Mutating a minibinder against an AAA family ATPase

A tyrosine opened a short loop between helices on the target, an AAA family ATPase from Actinomycetota (possibly a single domain of it). The binder was a 65-residue miniprotein with two helices.

Target sequence: MAEVFVIAGAAGSGKTTFGRALSARLGMPLIDLDEATLGVVNAFRVRYPEMDEAAALTAVRDDRYLELQRAAVRVTAAGNSAIVTAPFTAEIASEERWRSWIAPFGDVPVRLLWIAVTPEERLRRMRVRGASRDAGLVAASSETAPLPEAPAPVVAYLRLDARHDSGKKARIVMSHFGNASPAI

Starting binder: MDEEGRARTPEERRAWRERRRRKARRNAEAGVEVYERMKREGRSPEELLEFALRVLRPLASNLDV

Computed backbone of the complex, before any changes:
């Protein structure tokens, strides 16, 4: 039977790295928000080149999550399992929003995996990446109180620890949901 | 209270929401600046309306989180 693993977490949680590892281990396609929605974002930025990237991503958020959903539904409609990576911050904070996002999957189980990370570990991981857009977050945290920790989901989830390597996270997932996905 | 990834107090949840609201405000202000520039540049009413609906409205709706 097909299933969907949704890997959620704040920026710096390692969700995409784990998603790639889990995809390779289980033979499931990985659908990442940023990669899957490059076209939506690029089209918007061509239309409105005056908008900076952060504002553009906020303005098209609903379109991006709809495109992500549609891409994952195409995989499960073909009878295949999928792994989806995105922050899902708004969706995991509201039963109604989560139910709405997963509804098109019908009877296909959607399993939320949430990678928990402390603010300190998140900053360490961002600094290691060297991404310039993270520099503002680092500066803000050093000037004021530590960044608030993202709230845990209010919907059913399996908690994963960002400090565990991908192999240990995968073993936890497979142990929690029983055996690996059926070979069909 | 300091355990990783655990749900936090109501005060910590309010702080998270307030940080998100400040980010949403910055994005909305950036959008308004672009809109005002488009007006100064003489963009048509149709272009200004499209920008307001496709850009300003979504940015403003993030203030309601």
């Amino acid at each position: 039977m097909a299933e969907v693993f949704v890997i959620a977490g704040a920026a710096g949680s390692g969700k995409t790295t784990f998603g790639r590892a889990l995809s390779a281990r289980l033979g499931m396609p990985l659908i990442d928000l940023d990669e899957a929605t490059l076209g939506v974002v690029n089209a918007f930025r061509v239309r409105y080149p005056e908008m900076d990237e952060a504002a553009a991503l906020t303005a098209v958020r609903d379109d991006r999550y709809l495109e992500l959903q549609r891409a994952a539904v195409r995989v499960t409609a073909a009878g295949n399992s999928a792994i989806v990576t995105a922050p899902f911050t708004a969706e995991i904070a509201s039963e109604e929003r989560w139910r709405s996002w997963i509804a098109p999957f019908g009877d296909v189980p959607v399993r939320l995996l949430w990678i928990a990370v402390t603010p300190e570990e998140r900053l360490r991981r961002m600094r290691v990446r060297g991404a310039s857009r993270d520099a503002g977050l680092v500066a803000a945290s050093s000037e004021t109180a530590p960044l608030p920790e993202a709230p845990a989901p209010v919907v059913a989830y399996l908690r994963l620890d960002a400090r565990h390597d991908s192999g240990k996270k995968a073993r936890i997932v497979m142990s929690h949901f029983g055996n690996a996905s059926p070979a069909i | 209270m300091d355990e990783e990834g655990r749900a936090r107090t109501p005060e910590e949840r309010r702080a998270w929401r307030e940080r998100r609201r400040r980010k949403a405000r910055r994005n909305a202000e950036a959008g308004v600046e672009v809109y005002e520039r488009m007006k100064r540049e003489g963009r048509s009413p149709e272009e200004l309306l499209e920008f307001a609906l496709r850009v300003l409205r979504p940015l403003a709706s993030n203030l309601d989180v």

That tyrosine, Y48, lay against the binder's second helix, while the first helix reached from target M51 to a proline-rich loop around P148. Structures and outcomes alike were computed rather than measured, each effect coming from a comparison of predicted interfaces. Mutations refer to the binder, and each design was judged against the parent sequence, the best one up to that point.

1. E4Y/V34I ranked lower than the starting binder. E4, in the N-terminal loop, had made a backbone hydrogen bond to target R159, and V34, in the first helix, had rested on target E50 and M51. The variant could not be placed reliably, leaving the cause unclear.

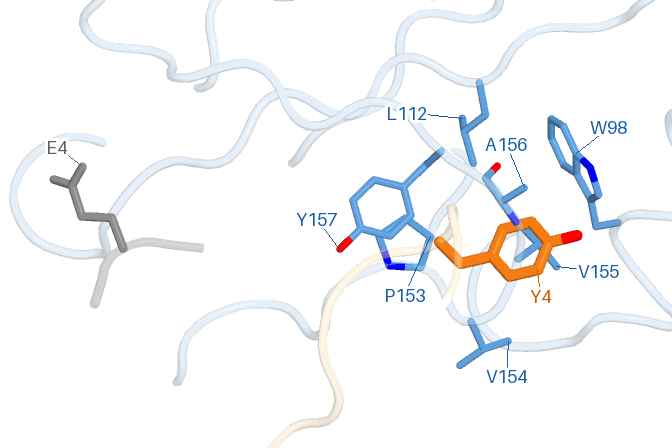
E4Y laid onto the parent pose near target V154, A156 and Y157, with the old side chain gray, the new one orange and target residues blue. Here and below, any dashes link polar atoms that lie close in one sampled model; the text counts only contacts that most of the models share.

2. E4A/N27W was predicted to weaken binding. N27, in the first helix, had touched target A55 and hydrogen-bonded to T58. Tryptophan may have been too bulky there, but the pose was uncertain and position 4 had changed too.

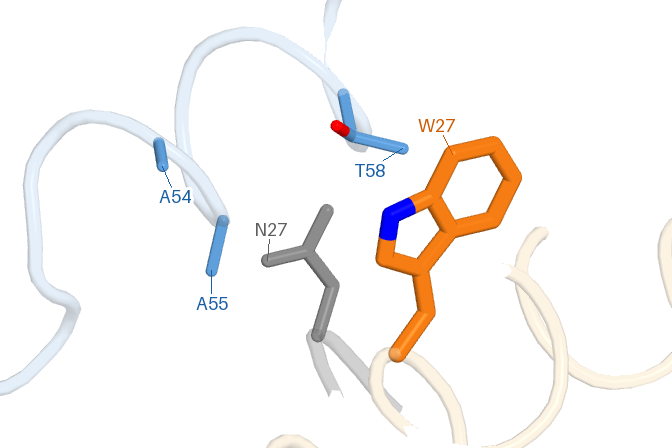
N27W laid onto the parent pose beside target A54, A55 and T58.

3. V34Y/N62D scored far above the starting binder and became the parent sequence. Where valine had met target E50 and M51, tyrosine lay against Y48, P49 and M51 and hydrogen-bonded to the P49 backbone. A ring with a polar tip plausibly suited this loop's mix of greasy side chains and exposed backbone. D62, in the second helix, kept asparagine's contact with target T58. The pose also shifted, bringing binder N27 against target A54 and binder A30 against target D52, so neither mutation could take sole credit.

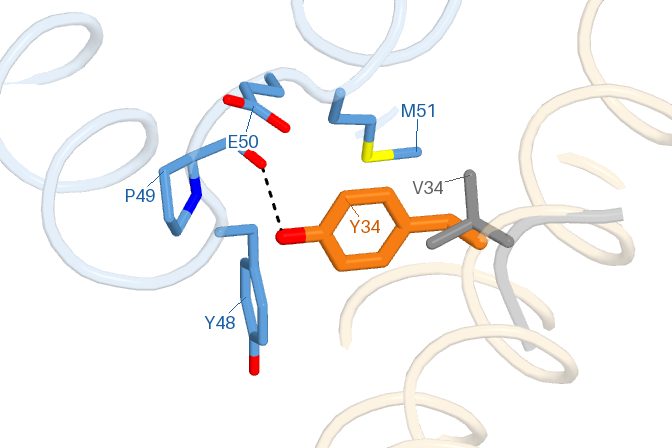
V34Y with target Y48, P49, E50 and M51.

4. With R19Y/L49R the modelled interaction got stronger, and both mutations were carried forward. In the first helix, R19 had touched target P148, whereas tyrosine spread across L137, L147 and P148, a nonpolar patch likely to prefer a ring to a charge. Position 49, in the second helix, made no lasting contact before or after, which pointed to Y19 without isolating it.

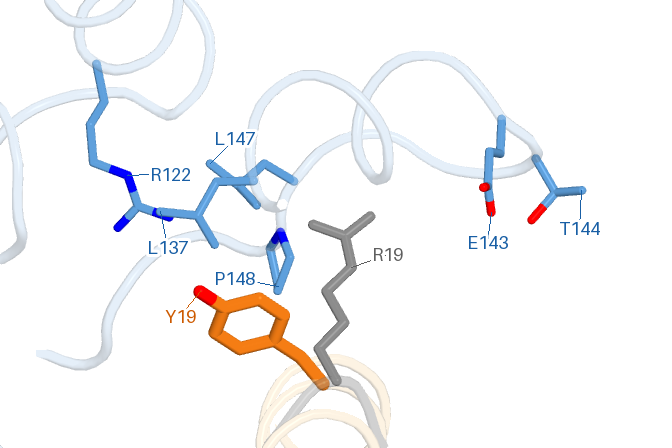
R19Y among target R122, L137, L147 and P148.

5. R54F/A60L ranked far lower, with no dependable pose. Both positions lay in the second helix. R54 had sat near target R47, a like charge, and A60 had made no persistent contact, so the old contacts did not explain the loss.

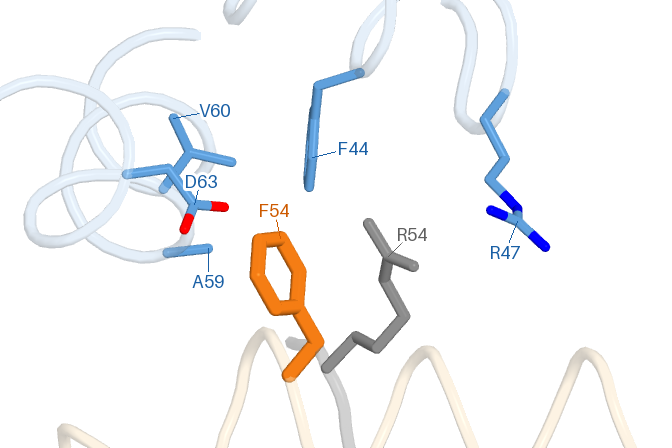
R54F laid onto the parent pose near target F44, R47 and A59.

6. G31M/R37Q was predicted to weaken binding greatly. In the first helix, G31 had grazed target M51 and R37 had formed a salt bridge with target E50. Methionine may have crowded a close approach, and glutamine lacked the bridging charge, but the model gave no trustworthy placement to check either idea.

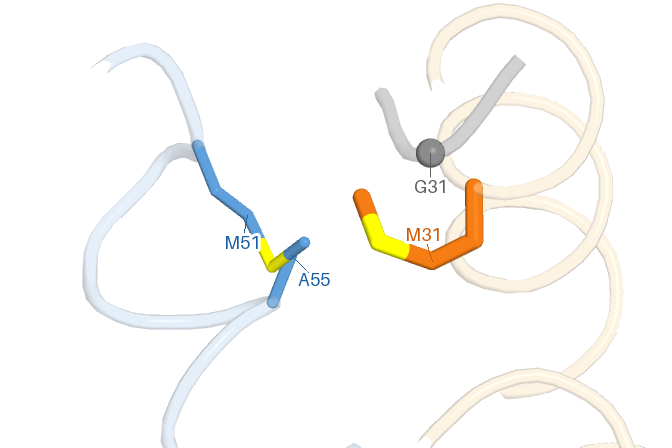
G31M beside target M51 and A55.

7. Y34W/R37K scored far below the parent sequence. Tryptophan still covered the target loop from Y48 to M51 but lost the hydrogen bond to P49, and lysine only brushed target E50. Binder R26 also lost its salt bridge to target D52. Aromatic bulk alone seemed insufficient at 34, although the lysine confounded the comparison.

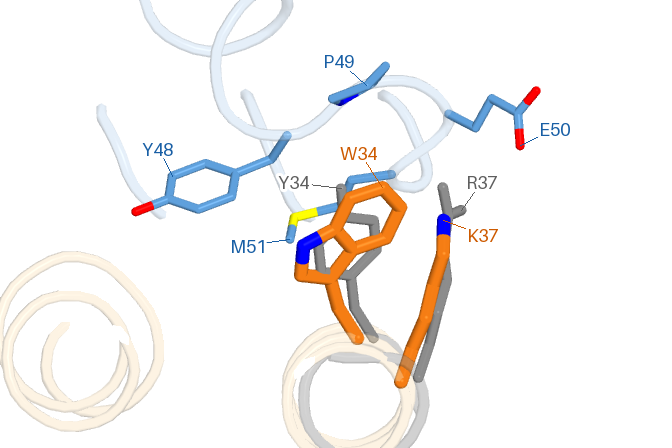
Y34W and R37K against target Y48, P49, E50 and M51.

8. N27E/R54F ranked about level, and the parent sequence stayed. Glutamate reproduced asparagine's contacts with target A54 and A55 and its hydrogen bond to T58. F54 removed the like-charge pairing with target R47 but scarcely reached target A59. Its tolerance here cast suspicion on A60L in design 5.

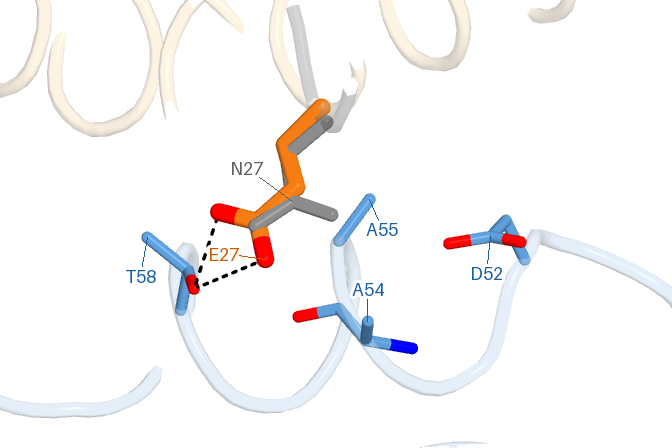
N27E with target D52, A54, A55 and T58.

9. Y19R/M38Q made the modelled interaction much weaker, and the pose became unreliable. Restoring arginine removed the ring from target L137, L147 and P148, consistent with Y19 having helped in design 4. M38, in the first helix, had only skimmed target Y48, though its replacement may have contributed.

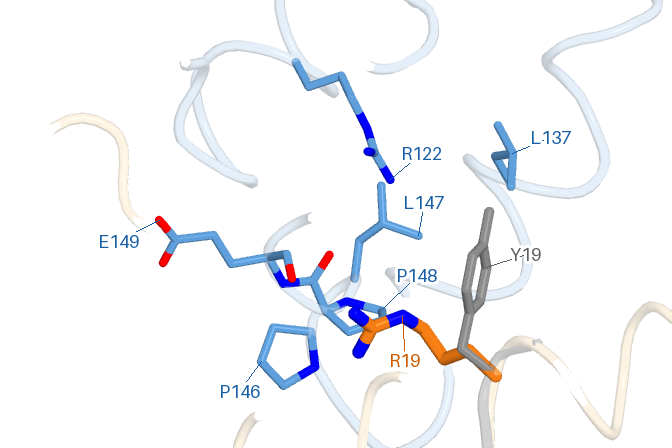
Y19R laid onto the parent pose near target R122, L137, L147 and P148.

10. Y34V/D62Q ranked far below the parent sequence. Valine fell back to target E50 and M51, giving up Y48 and the hydrogen bond to P49, while Q62 still touched target T58. The contacts implicated position 34, but the charge at 62 had gone as well.

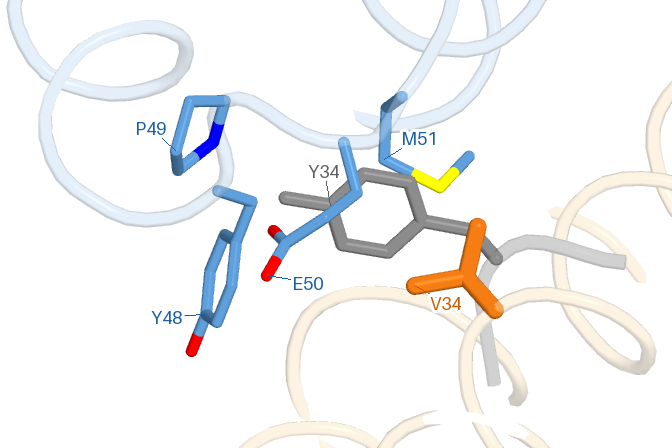
Y34V beside target Y48, P49, E50 and M51.

11. Y19W/A30E was predicted to weaken binding. Tryptophan covered the same target residues as tyrosine: L137, L147 and P148. E30, in the first helix, took alanine's place against target D52, and binder R26 lost its salt bridge to that aspartate. Setting one acid against another was a plausible cause.

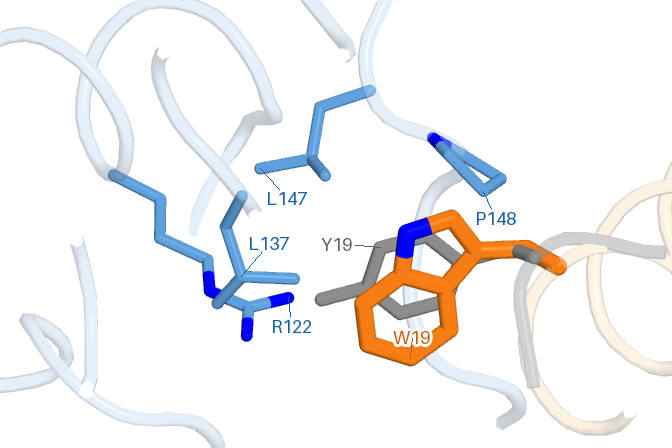
Y19W with target R122, L137, L147 and P148.

12. R8P/W16A scored far lower. W16, in the first helix, had nestled against target T89 and the stretch from P148 to P151, whereas alanine hardly reached P148. In the binder's loop, proline kept only a faint version of R8's contact with target P151. Tryptophan stacks well on prolines, so its removal probably cost the most.

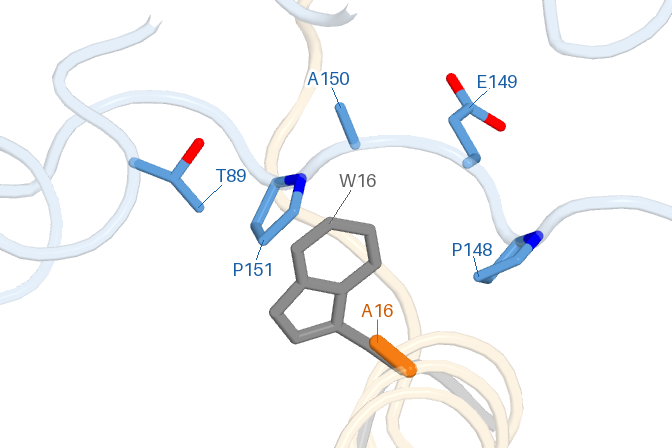
W16A facing target T89, P148, E149, A150 and P151.

13. E4W/R37K left the ranking essentially unchanged and was not kept. E4 had been only marginally in touch with target R159, while tryptophan settled on target A156 and Y157. K37 gave up the salt bridge to target E50. Either the effects cancelled or lysine was tolerable, which would make Y34W the likelier cause in design 7.

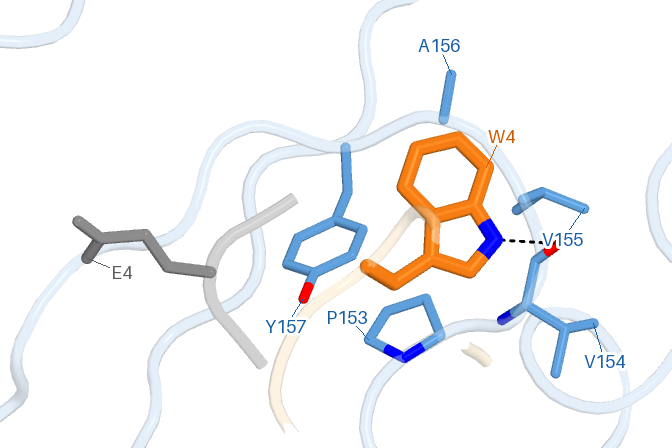
E4W near target V155, A156 and Y157, with the parent binder laid onto the new pose.

14. For R37A/D62N the modelled interaction got much weaker. Alanine lost the salt bridge to target E50, and asparagine retained only slight contact with target T58. Since design 13 had survived without that bridge, a long basic side chain at 37, the acid at 62, or both may have mattered.

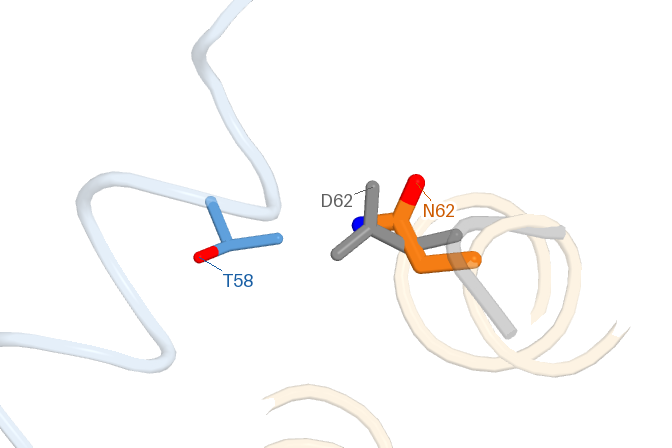
D62N beside target T58.

15. A15S/Y34K ranked far lower and yielded no convincing pose. A15, in the first helix, had only glanced off target P148. Lysine at 34 offered no ring to set against target Y48, P49 and M51, which seemed the greater loss.

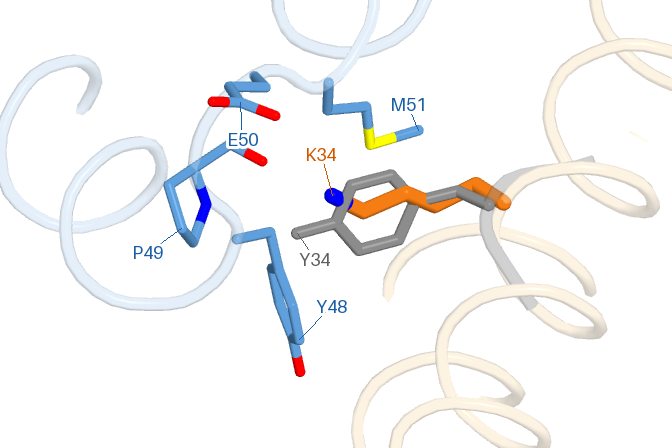
Y34K laid onto the parent pose by target Y48, P49, E50 and M51.

16. D2W/R8W scored about the same as the parent sequence, which was retained. D2 had lightly touched target Y157 and R159, whereas W2 lay against A156, Y157, L158, H176 and F177. W8 extended arginine's contact with target P151 to A93 and V154 and hydrogen-bonded to the A152 backbone. The binder's N-terminus also paired with the target backbone. Why all this brought no predicted gain was unclear.

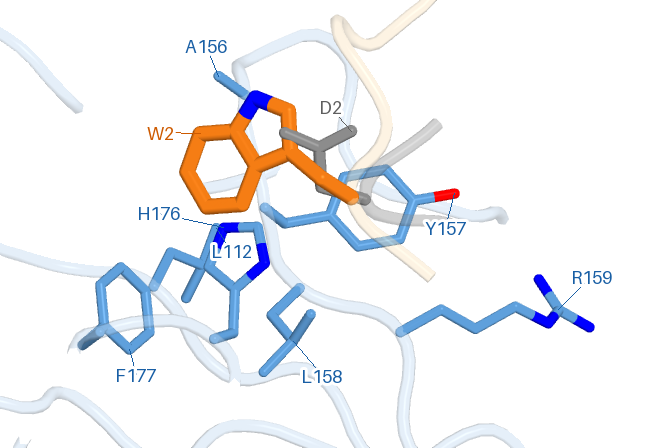
D2W among target A156, Y157, L158, H176 and F177.

17. R6L/V55A was predicted to weaken binding sharply, and its placement was uncertain. R6, in the N-terminal loop, had formed a salt bridge with target E149. V55, in the second helix, had sat among target F44, Y48, M51 and A59, a hydrophobic cluster that alanine would probably underfill. Either loss could have been responsible.

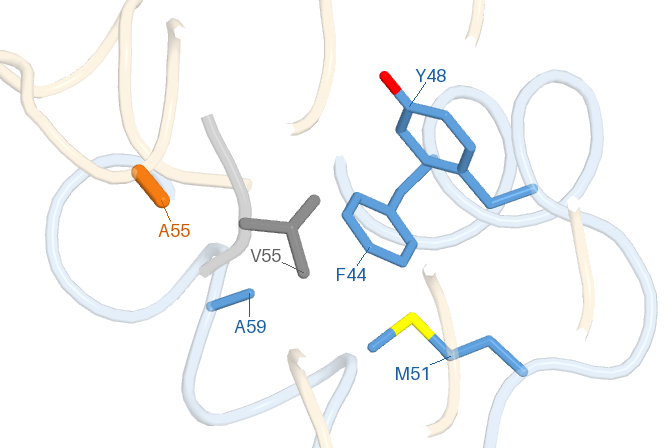
V55A laid onto the parent pose among target F44, Y48, M51 and A59.

18. Y19F/R26Q scored far below the parent sequence. The pose shifted, and neither new side chain held a stable contact. Y19's packing with target L137, L147 and P148 was gone, as was the salt bridge from R26, in the first helix, to target D52. Phenylalanine lacked only a hydroxyl with no identified partner, so the lost charge was the readier, though unproven, explanation.

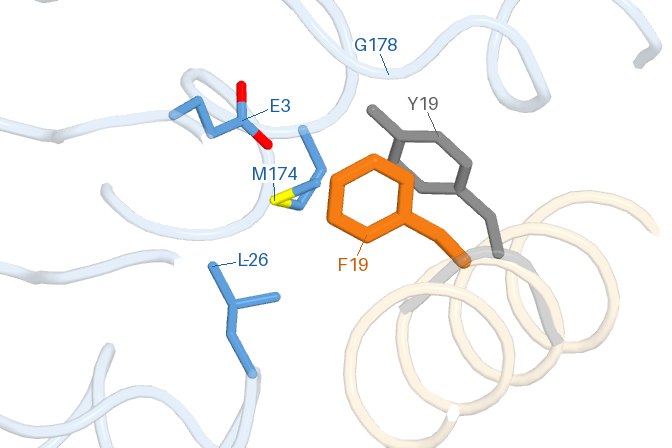
Y19F near target E3, L26, M174 and G178, with the parent binder laid onto the new pose.

The best overall was design 4, carrying R19Y/V34Y/L49R/N62D. It ranked far higher than the starting binder, and its interface was predicted with confidence.

Final binder: MDEEGRARTPEERRAWREYRRRKARRNAEAGVEYYERMKREGRSPEELREFALRVLRPLASDLDV

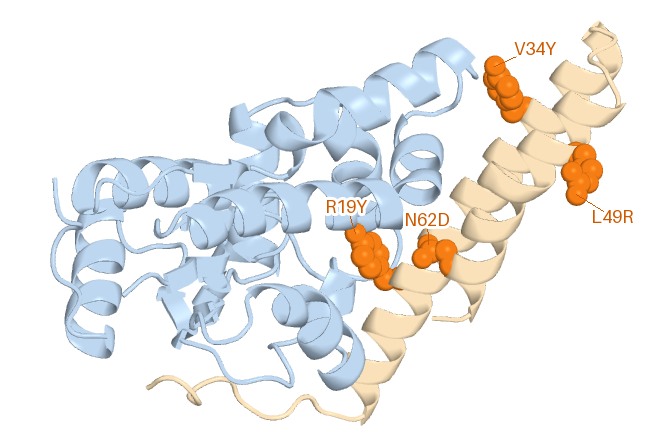
The final complex, with the target pale blue, the binder pale orange and side chains that differ from the start as orange spheres.

Because mutations came in pairs, the preferences at individual positions remain inferences. The predictions favored aromatic anchors along the binder's first helix: tyrosine at 34, covering target Y48, P49 and M51 while hydrogen-bonding to the backbone; tyrosine at 19 over target L137, L147 and P148; and tryptophan at 16 along the proline-rich loop. On the second helix, they favored keeping V55 in the hydrophobic cluster around target Y48, where binder F51 also sat, and aspartate at 62 beside target T58. Binder position 27 accepted asparagine or glutamate as a hydrogen-bond partner for T58. Basic side chains at binder 6, 26 and 37 complemented target E149, D52 and E50.

The changes to avoid, by these predictions, were replacing the aromatic anchors, neutralizing those basic residues, putting an acid opposite target D52, and adding bulk at binder 31 or 60. Extra aromatic contacts from the binder's N-terminal loop brought no net predicted benefit.